Designing a minibinder against a Novosphingobium DUF3828 domain-containing protein

Target sequence, possibly one domain of the full protein: MRRMLMAMALLATPAMARVPEDLPMATPAQTLNVLYLDLAGLLGPRDRAPLWTGYLSQRLTALYDRMTALEATDGRRSLSREWLCLCDDPHHLKVPPLLVVENAGTDSAEVRVRLIGAAGWSRRLRVYMVREDAGWRIDDIAGEEGQRFSEAMARAVDAHVRGRGALGL

Starting binder, 63 residues: MDILDLIFDFVEEEREELSEENPVVLPEVDKIGDNLKLRFYTIKDGKFVKLAELDFDINELKK

Co-folded model of the target and the binder:
């Protein structure tokens, strides 16, 4: 799959890779399907906003924006893994993943995700979703061992702040 | 094997069958207690188009 996309990009005109911009994101599952299609490069060309733009809750966006602003000032890497898979290289993933929506309420839901990759690789995630005025958003991601995206970002912010203080500026 | 693995395995089996005729198959599963609603979609003309829908009791997977 990934090699077919790269081959098409090298052999075909870029304009032929477009996917309509208006896929609905009215439910938790639709939102995650759109996000994983976006991660795989299967949505058409758009403005080159970072992947997370428009998918995170207000709470998580504030943390992400603080982390990336600090990273831009000191050049230190914030996160060592892609949190949509808890992996180093998402290009081996079979897309779309499998999604099971649990505990769905009016304004919140949990989604169990199974990711499948090359060579029998698989992983499970829990995605916490909230409904905001603009639609459903990711409020956190958890691995099976309790790792949390929000906590990883908070630790990265703390590391940037400590490094800034150590420089004595 | 926990029950979530049984659900995922079943859904993947159904997706593989649908994929013989559809290049994109998006499975969506809603679990409400012991009840599962499986819905499978493709993308056509910028819209999700339903391919199939199954409703069943989760205990049917434990057989």
């Amino acid at each position: 799959m990934r090699r077919m996309l790269m081959a098409m990009a090298l052999l075909a005109t870029p304009a032929m890779a477009r996917v309509p911009e208006d896929l609905p994101m009215a439910t938790p599952a639709q939102t995650l399907n759109v996000l994983y299609l976006d991660l795989a490069g299967l949505l058409g060309p758009r403005d080159r906003a970072p992947l997370w733009t428009g998918y995170l809750s207000q709470r998580l966006t504030a943390l992400y924006d603080r982390m990336t602003a600090l990273e831009a000032t000191d050049g230190r890497r914030s996160l060592s893994r892609e949190w949509l898979c808890l992996c180093d290289d998402p290009h081996h993933l079979k897309v779309p993943p499998l999604l099971v929506v649990e505990n769905a309420g009016t304004d919140s839901a949990e989604v169990r995700v199974r990711l499948i990759g090359a060579a029998g690789w698989s992983r499970r995630l829990r995605v916490y979703m909230v409904r905001e005025d603009a639609g459903w958003r990711i409020d956190d991601i958890a691995g099976e061992e309790g790792q949390r995206f929000s906590e990883a970002m908070a630790r990265a912010v703390d590391a940037h702040v400590r490094g800034r203080g150590a420089l004595g500026l | 094997m926990d029950i979530l693995d049984l659900i995922f395995d079943f859904v993947e089996e159904e997706r593989e069958e649908l994929s013989e005729e559809n290049p994109v198959v998006l499975p969506e599963v809603d679990k409400i207690g012991d009840n599962l609603k499986l819905r499978f979609y493709t993308i056509k003309d910028g819209k999700f188009v339903k391919l199939a829908e199954l409703d069943f009791d989760i205990n049917e997977l434990k057989k």

The site centres on a target strand running from Leu98 to Glu102, which pairs with the binder's first strand. The binder's first helix covers target Leu98 and Val100 and reaches the basic side chains of Arg112, Arg114 and Arg124. The binder's strands also meet a patch formed by target Leu23, Pro24, Ala29, Gln30 and Asn33.

All structures and binding effects here, however plausible, are computed rather than measured. Each variant adds a mutation to the working design, meaning the best design so far, and is compared with it.

1. Binder Pro27, in the first strand, only grazes target Asn33 and Pro96 through Leu99. Does p.Pro27Trp leave predicted binding increased, decreased or unchanged? Greatly decreased. Trp27 lies against target Pro96, Pro97 and Leu98 and hydrogen-bonds to the Pro97 backbone, but the binder's helix loses contacts with target Arg112, Arg114 and Arg124. The bulky ring may win its place by displacing the helix.

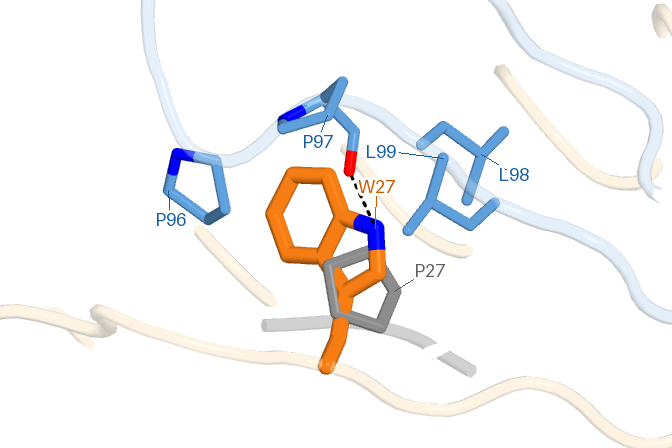
The p.Pro27Trp mutation beside target Pro96, Pro97, Leu98 and Leu99, with the old side chain gray, the new one orange and target residues blue. Dashes in these pictures mark polar contacts in a single prediction; a bond that most other predictions lack is treated as absent in the text.

2. Binder Val29, in the same strand, touches target Val100 and pairs backbones with Val101. Compared with the working design, does p.Val29Ala improve predicted binding? No, it is on a par, and Val29 stays. Ala29 keeps both contacts and adds a backbone hydrogen bond to target Leu99. This position probably contributes mainly through its backbone.

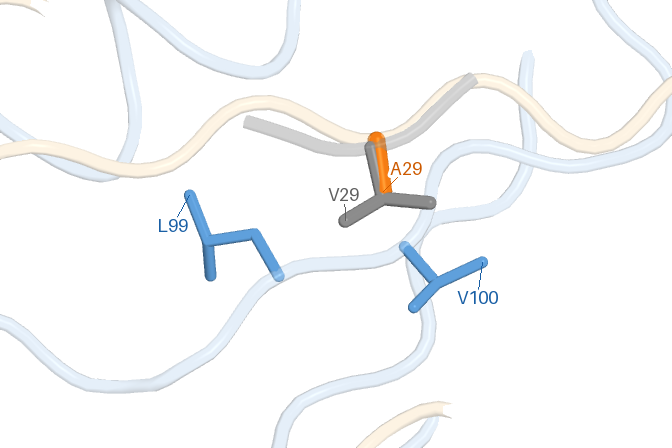
The p.Val29Ala mutation with target Leu99 and Val100.

3. Binder Glu12, in the first helix, forms a salt bridge with target Lys94 and rests on Leu98. Is p.Glu12Phe likely to hurt the interaction? Yes, binding is predicted to weaken. Phe12 contacts target Leu98 and Ile116, and binder Arg15 no longer sits near the like charge of target Lys94. These changes apparently do not repay the cost of replacing a polar, salt-bridging residue with a large nonpolar ring.

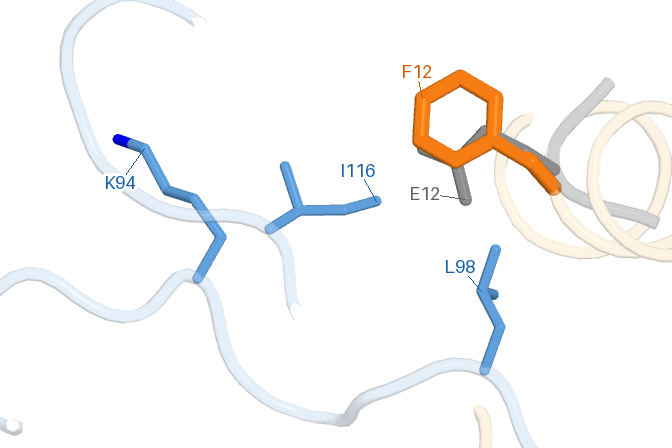
The p.Glu12Phe mutation with target Lys94, Leu98 and Ile116.

4. Binder Phe48, in the third strand, lies against target Leu23, Pro24 and Gln30. Does p.Phe48Tyr raise, lower or preserve predicted binding? It raises it, and Tyr48 enters the working design. The ring keeps its packing, while the added hydroxyl probably accounts for a new hydrogen bond to the target Pro24 backbone. Elsewhere, binder Glu16 gains a salt bridge with target Lys94 and binder Glu28 a hydrogen bond to target Gln30, which may also contribute.

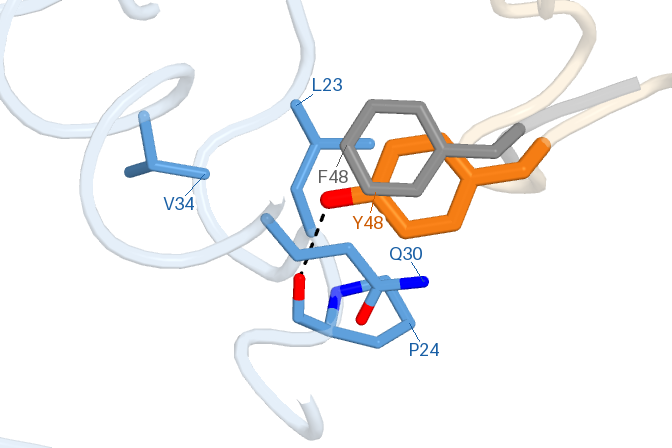
The p.Phe48Tyr mutation with target Leu23, Pro24, Gln30 and Val34.

5. Binder Leu4, early in the first helix, nestles against target Val100, Arg112 and Arg124. Does the p.Leu4Asp variant improve on the working design? No, predicted binding declines sharply. Asp4 makes a salt bridge with target Arg112, but the leucine's packing disappears. Arginines offer hydrocarbon stems as well as charged tips, and a short carboxylate seems a poor substitute for covering that surface.

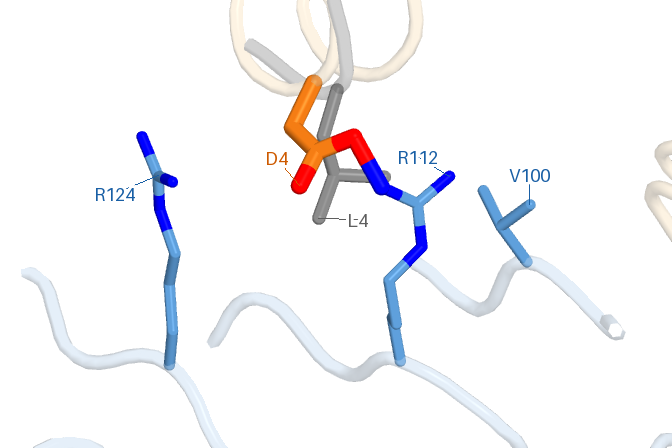
The p.Leu4Asp mutation with target Val100, Arg112 and Arg124.

6. Binder Asp9, also in the helix, forms a salt bridge with target Arg114. Would p.Asp9Asn be expected to harm binding? No, it probably stays about the same, so Asp9 remains. Asn9 hydrogen-bonds to the same arginine, suggesting that a neutral polar partner serves about as well as a charged one.

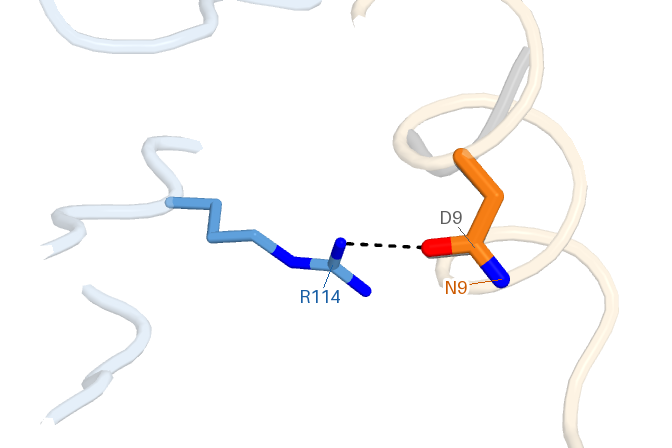
The p.Asp9Asn mutation with target Arg114.

7. Binder Leu4 still contacts target Val100, Arg112 and Arg124. With p.Leu4Tyr, is computed binding stronger, weaker or unchanged? Essentially unchanged, and Leu4 is retained. Tyr4 both packs against and hydrogen-bonds to target Glu102 and Arg112. Unlike aspartate, it offers a broad surface, which may let its new contacts offset those it gives up.

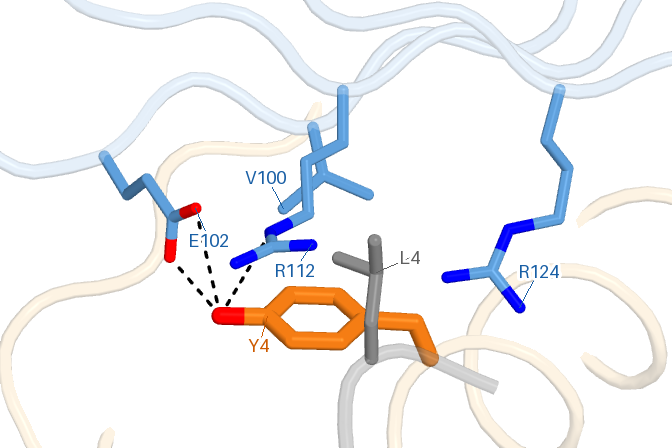
The p.Leu4Tyr mutation with target Val100, Glu102, Arg112 and Arg124.

8. Binder Tyr48 covers target Leu23, Pro24 and Gln30 and hydrogen-bonds to the Pro24 backbone. Is the p.Tyr48Val variant predicted to bind better than the working design? No, binding declines. Val48 touches only target Pro24 and makes no hydrogen bond to it. Valine appears too short to span the patch that an aromatic ring covers.

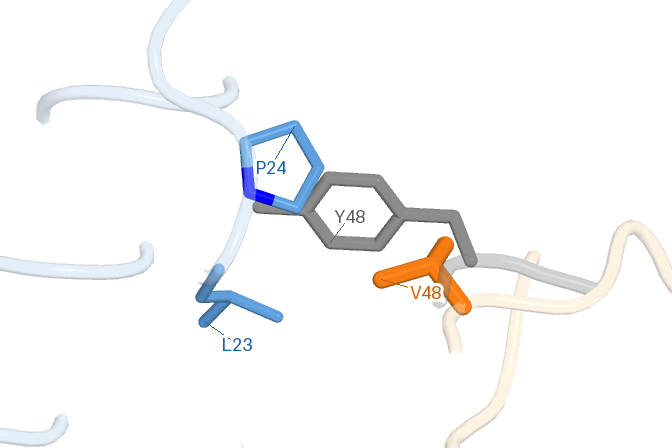
The p.Tyr48Val mutation with target Leu23 and Pro24, the old binder laid onto the new pose.

9. In the working design, binder Pro27 now makes a backbone hydrogen bond to target Asn33. Is p.Pro27Ala likely to weaken the interaction? No, modelled binding holds about level, and Pro27 stays. Ala27 just brushes target Leu99, while the backbone of binder Val25 takes up a bond to target Asn33. Other contacts come and go. Together with the tryptophan result, this suggests that small size matters more here than the proline ring.

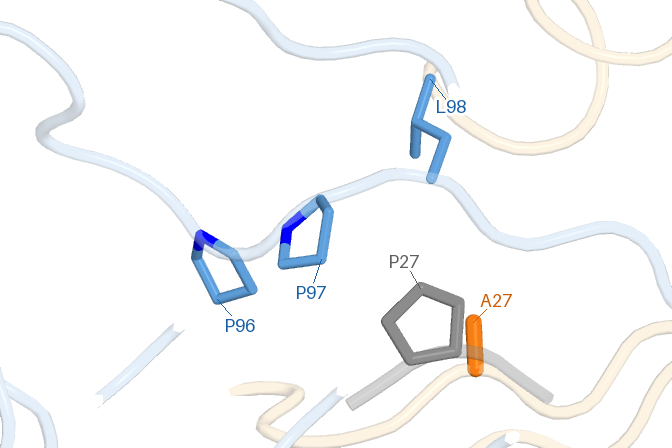
The p.Pro27Ala mutation with target Pro96, Pro97 and Leu98.

10. Binder Glu28, in the first strand, rests on target Ala29 and hydrogen-bonds to Gln30. Is predicted binding increased, decreased or unchanged by p.Glu28Val? Increased, and Val28 is carried forward. It keeps the Ala29 contact without the hydrogen bond, and binder Val29 gains backbone pairing with target Leu99, although the helix loses some packing. Valine favors strand conformations and suits a small nonpolar neighbor, so it may steady the paired strands.

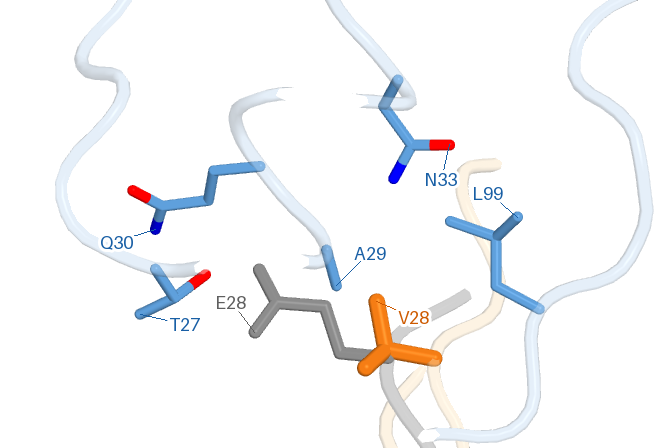
The p.Glu28Val mutation with target Thr27, Ala29, Gln30, Asn33 and Leu99.

11. Binder Glu12 now touches target Ile116 while keeping its salt bridge with Lys94. Relative to the working design, does p.Glu12His improve computed binding? Yes, and His12 is adopted. It retains the Ile116 contact, and binder Arg15 is no longer close to target Lys94. Binder Leu26 gains packing with target Leu37, as does binder Pro27 with target Leu98. Phenylalanine also separated the like charges yet fared worse, so that relief cannot be the whole explanation. The smaller, more polar histidine ring may fit better.

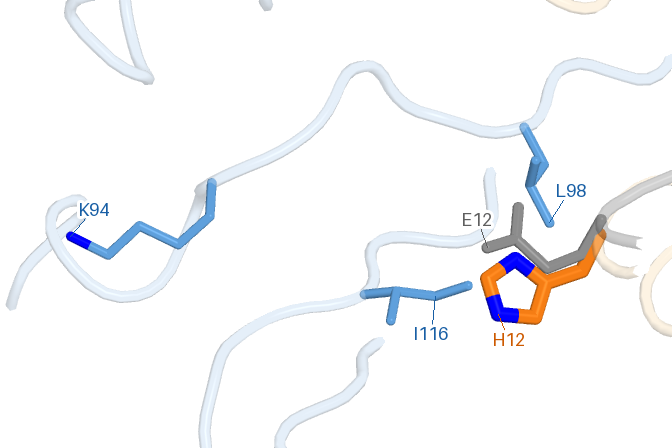
The p.Glu12His mutation with target Lys94, Leu98 and Ile116.

12. Binder Tyr48 still spans target Leu23, Pro24 and Gln30, bonded to the Pro24 backbone. Is p.Tyr48Arg expected to hurt binding? Yes, it likely does. Arg48 keeps all these contacts and adds a hydrogen bond to the target Gln30 backbone, so the contacts do not explain the decline. One possibility is that a flexible chain costs more to hold in place than a rigid ring.

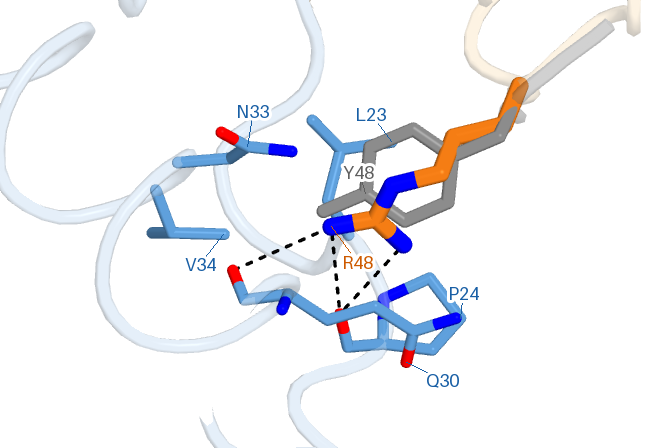
The p.Tyr48Arg mutation with target Leu23, Pro24, Gln30, Asn33 and Val34, the old binder laid onto the new pose.

13. Binder Leu26, in the first strand, sits against target Asn33, Leu37 and Pro96. Does predicted binding rise, fall or hold with p.Leu26Gly? It falls steeply. The variant cannot be placed reliably on the target, so its contacts are unknown. Glycine removes the side chain and loosens the backbone, which could undermine both the packing and the strand itself.

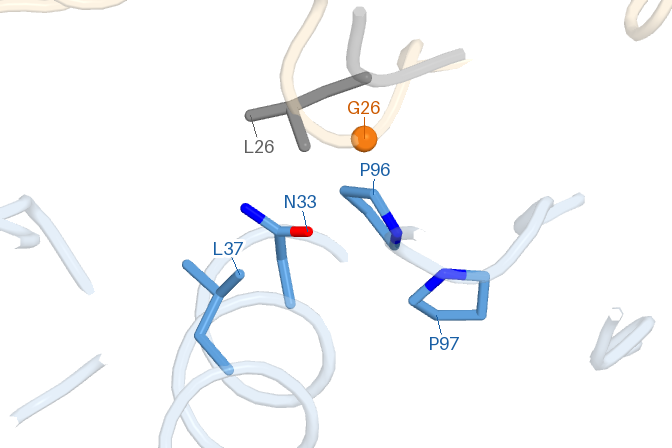
The p.Leu26Gly mutation with target Asn33, Leu37, Pro96 and Pro97.

14. The working design keeps Leu26 against target Asn33, Leu37 and Pro96. Does p.Leu26Phe give better modelled binding? No, binding declines. Phe26 reaches the same residues, but binder Tyr48 loses its contact with target Leu23 and its hydrogen bond to Pro24. The larger ring may shift the binder enough to disturb that neighboring patch.

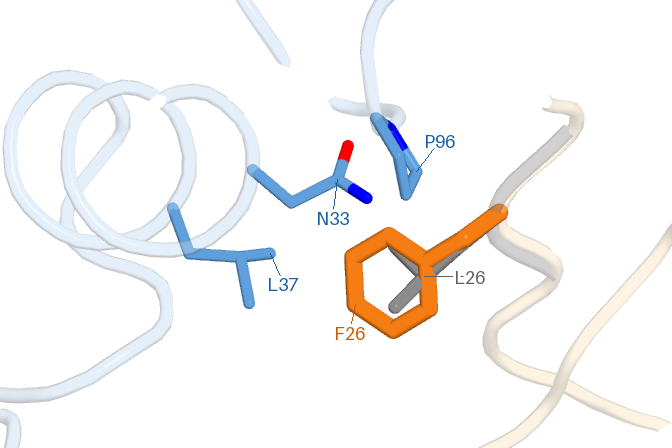
The p.Leu26Phe mutation with target Asn33, Leu37 and Pro96.

15. Binder Asn22 lies in a loop and makes no lasting contact with the target. Is p.Asn22Tyr likely to damage the interaction? No, predicted binding is much the same, and Asn22 stays. Tyr22 finds no consistent partner either, presumably because it lies outside the interface.

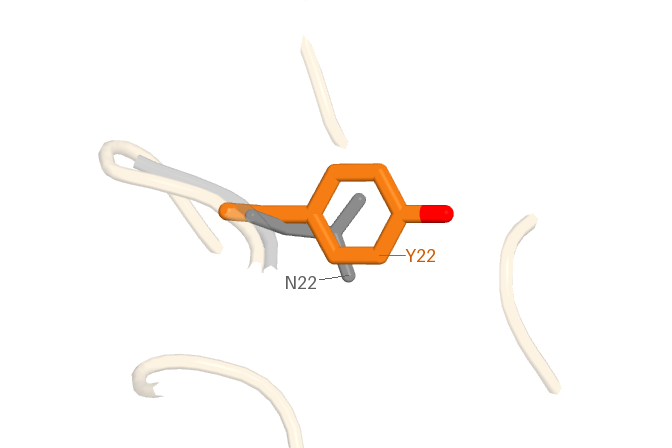
The p.Asn22Tyr mutation, with no target residue near enough to be drawn.

16. Binder Val28 rests on target Ala29. Does p.Val28Ile strengthen, weaken or preserve computed binding? It roughly preserves it, so Val28 remains. Ile28 touches the same alanine. Both side chains are nonpolar and branched close to the backbone, and the extra carbon seems to add nothing useful.

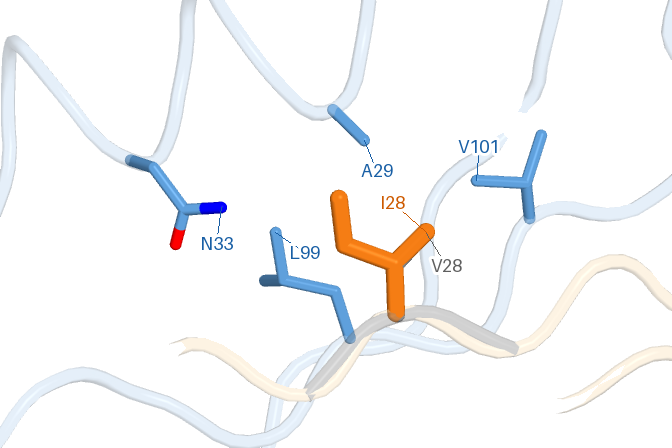
The p.Val28Ile mutation with target Ala29, Asn33, Leu99 and Val101, the old binder laid onto the new pose.

The best design overall carries p.Phe48Tyr, p.Glu28Val and p.Glu12His. It is predicted to bind far better than the starting binder, and its interface is modelled with confidence.

Final binder: MDILDLIFDFVHEEREELSEENPVVLPVVDKIGDNLKLRFYTIKDGKYVKLAELDFDINELKK

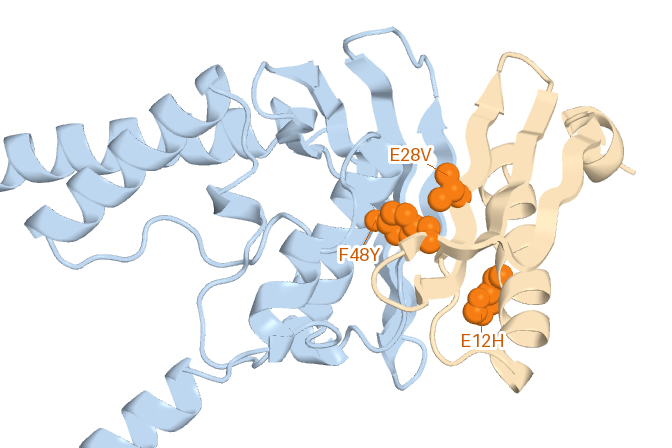
The whole final complex, with the target pale blue, the binder pale orange and side chains that differ from the start as orange spheres.

The predictions favor a binder that pairs a strand with the target and packs closely on both sides of it. Binder Val29 and Lys31 supply the backbone pairing with target Leu99 and Val101. Along this binder strand, the preferred choices are leucine at 26, a small residue at 27 and a branched nonpolar one at 28, while 29 accepts valine or alanine. At binder position 48, tyrosine does best among the residues tried, combining a ring over target Leu23, Pro24 and Gln30 with a hydrogen bond to the target backbone.

On the binder's helix, the predictions favor a sizeable packing side chain at 4, either leucine or tyrosine, and histidine at 12 against target Ile116. Binder Phe8 lies across target Leu98, Val100 and the arginines, and binder Asp2 and Asp5 form salt bridges with target Arg124, though no variant tests these positions.

The changes predicted to be worth avoiding are those that strip away packing, such as aspartate at binder position 4, glycine at 26 or valine at 48, and those that put a large nonpolar ring at 12, 26 or 27. Arginine at 48 is also disfavored despite its added hydrogen bond, so a new contact is no guarantee of better predicted binding.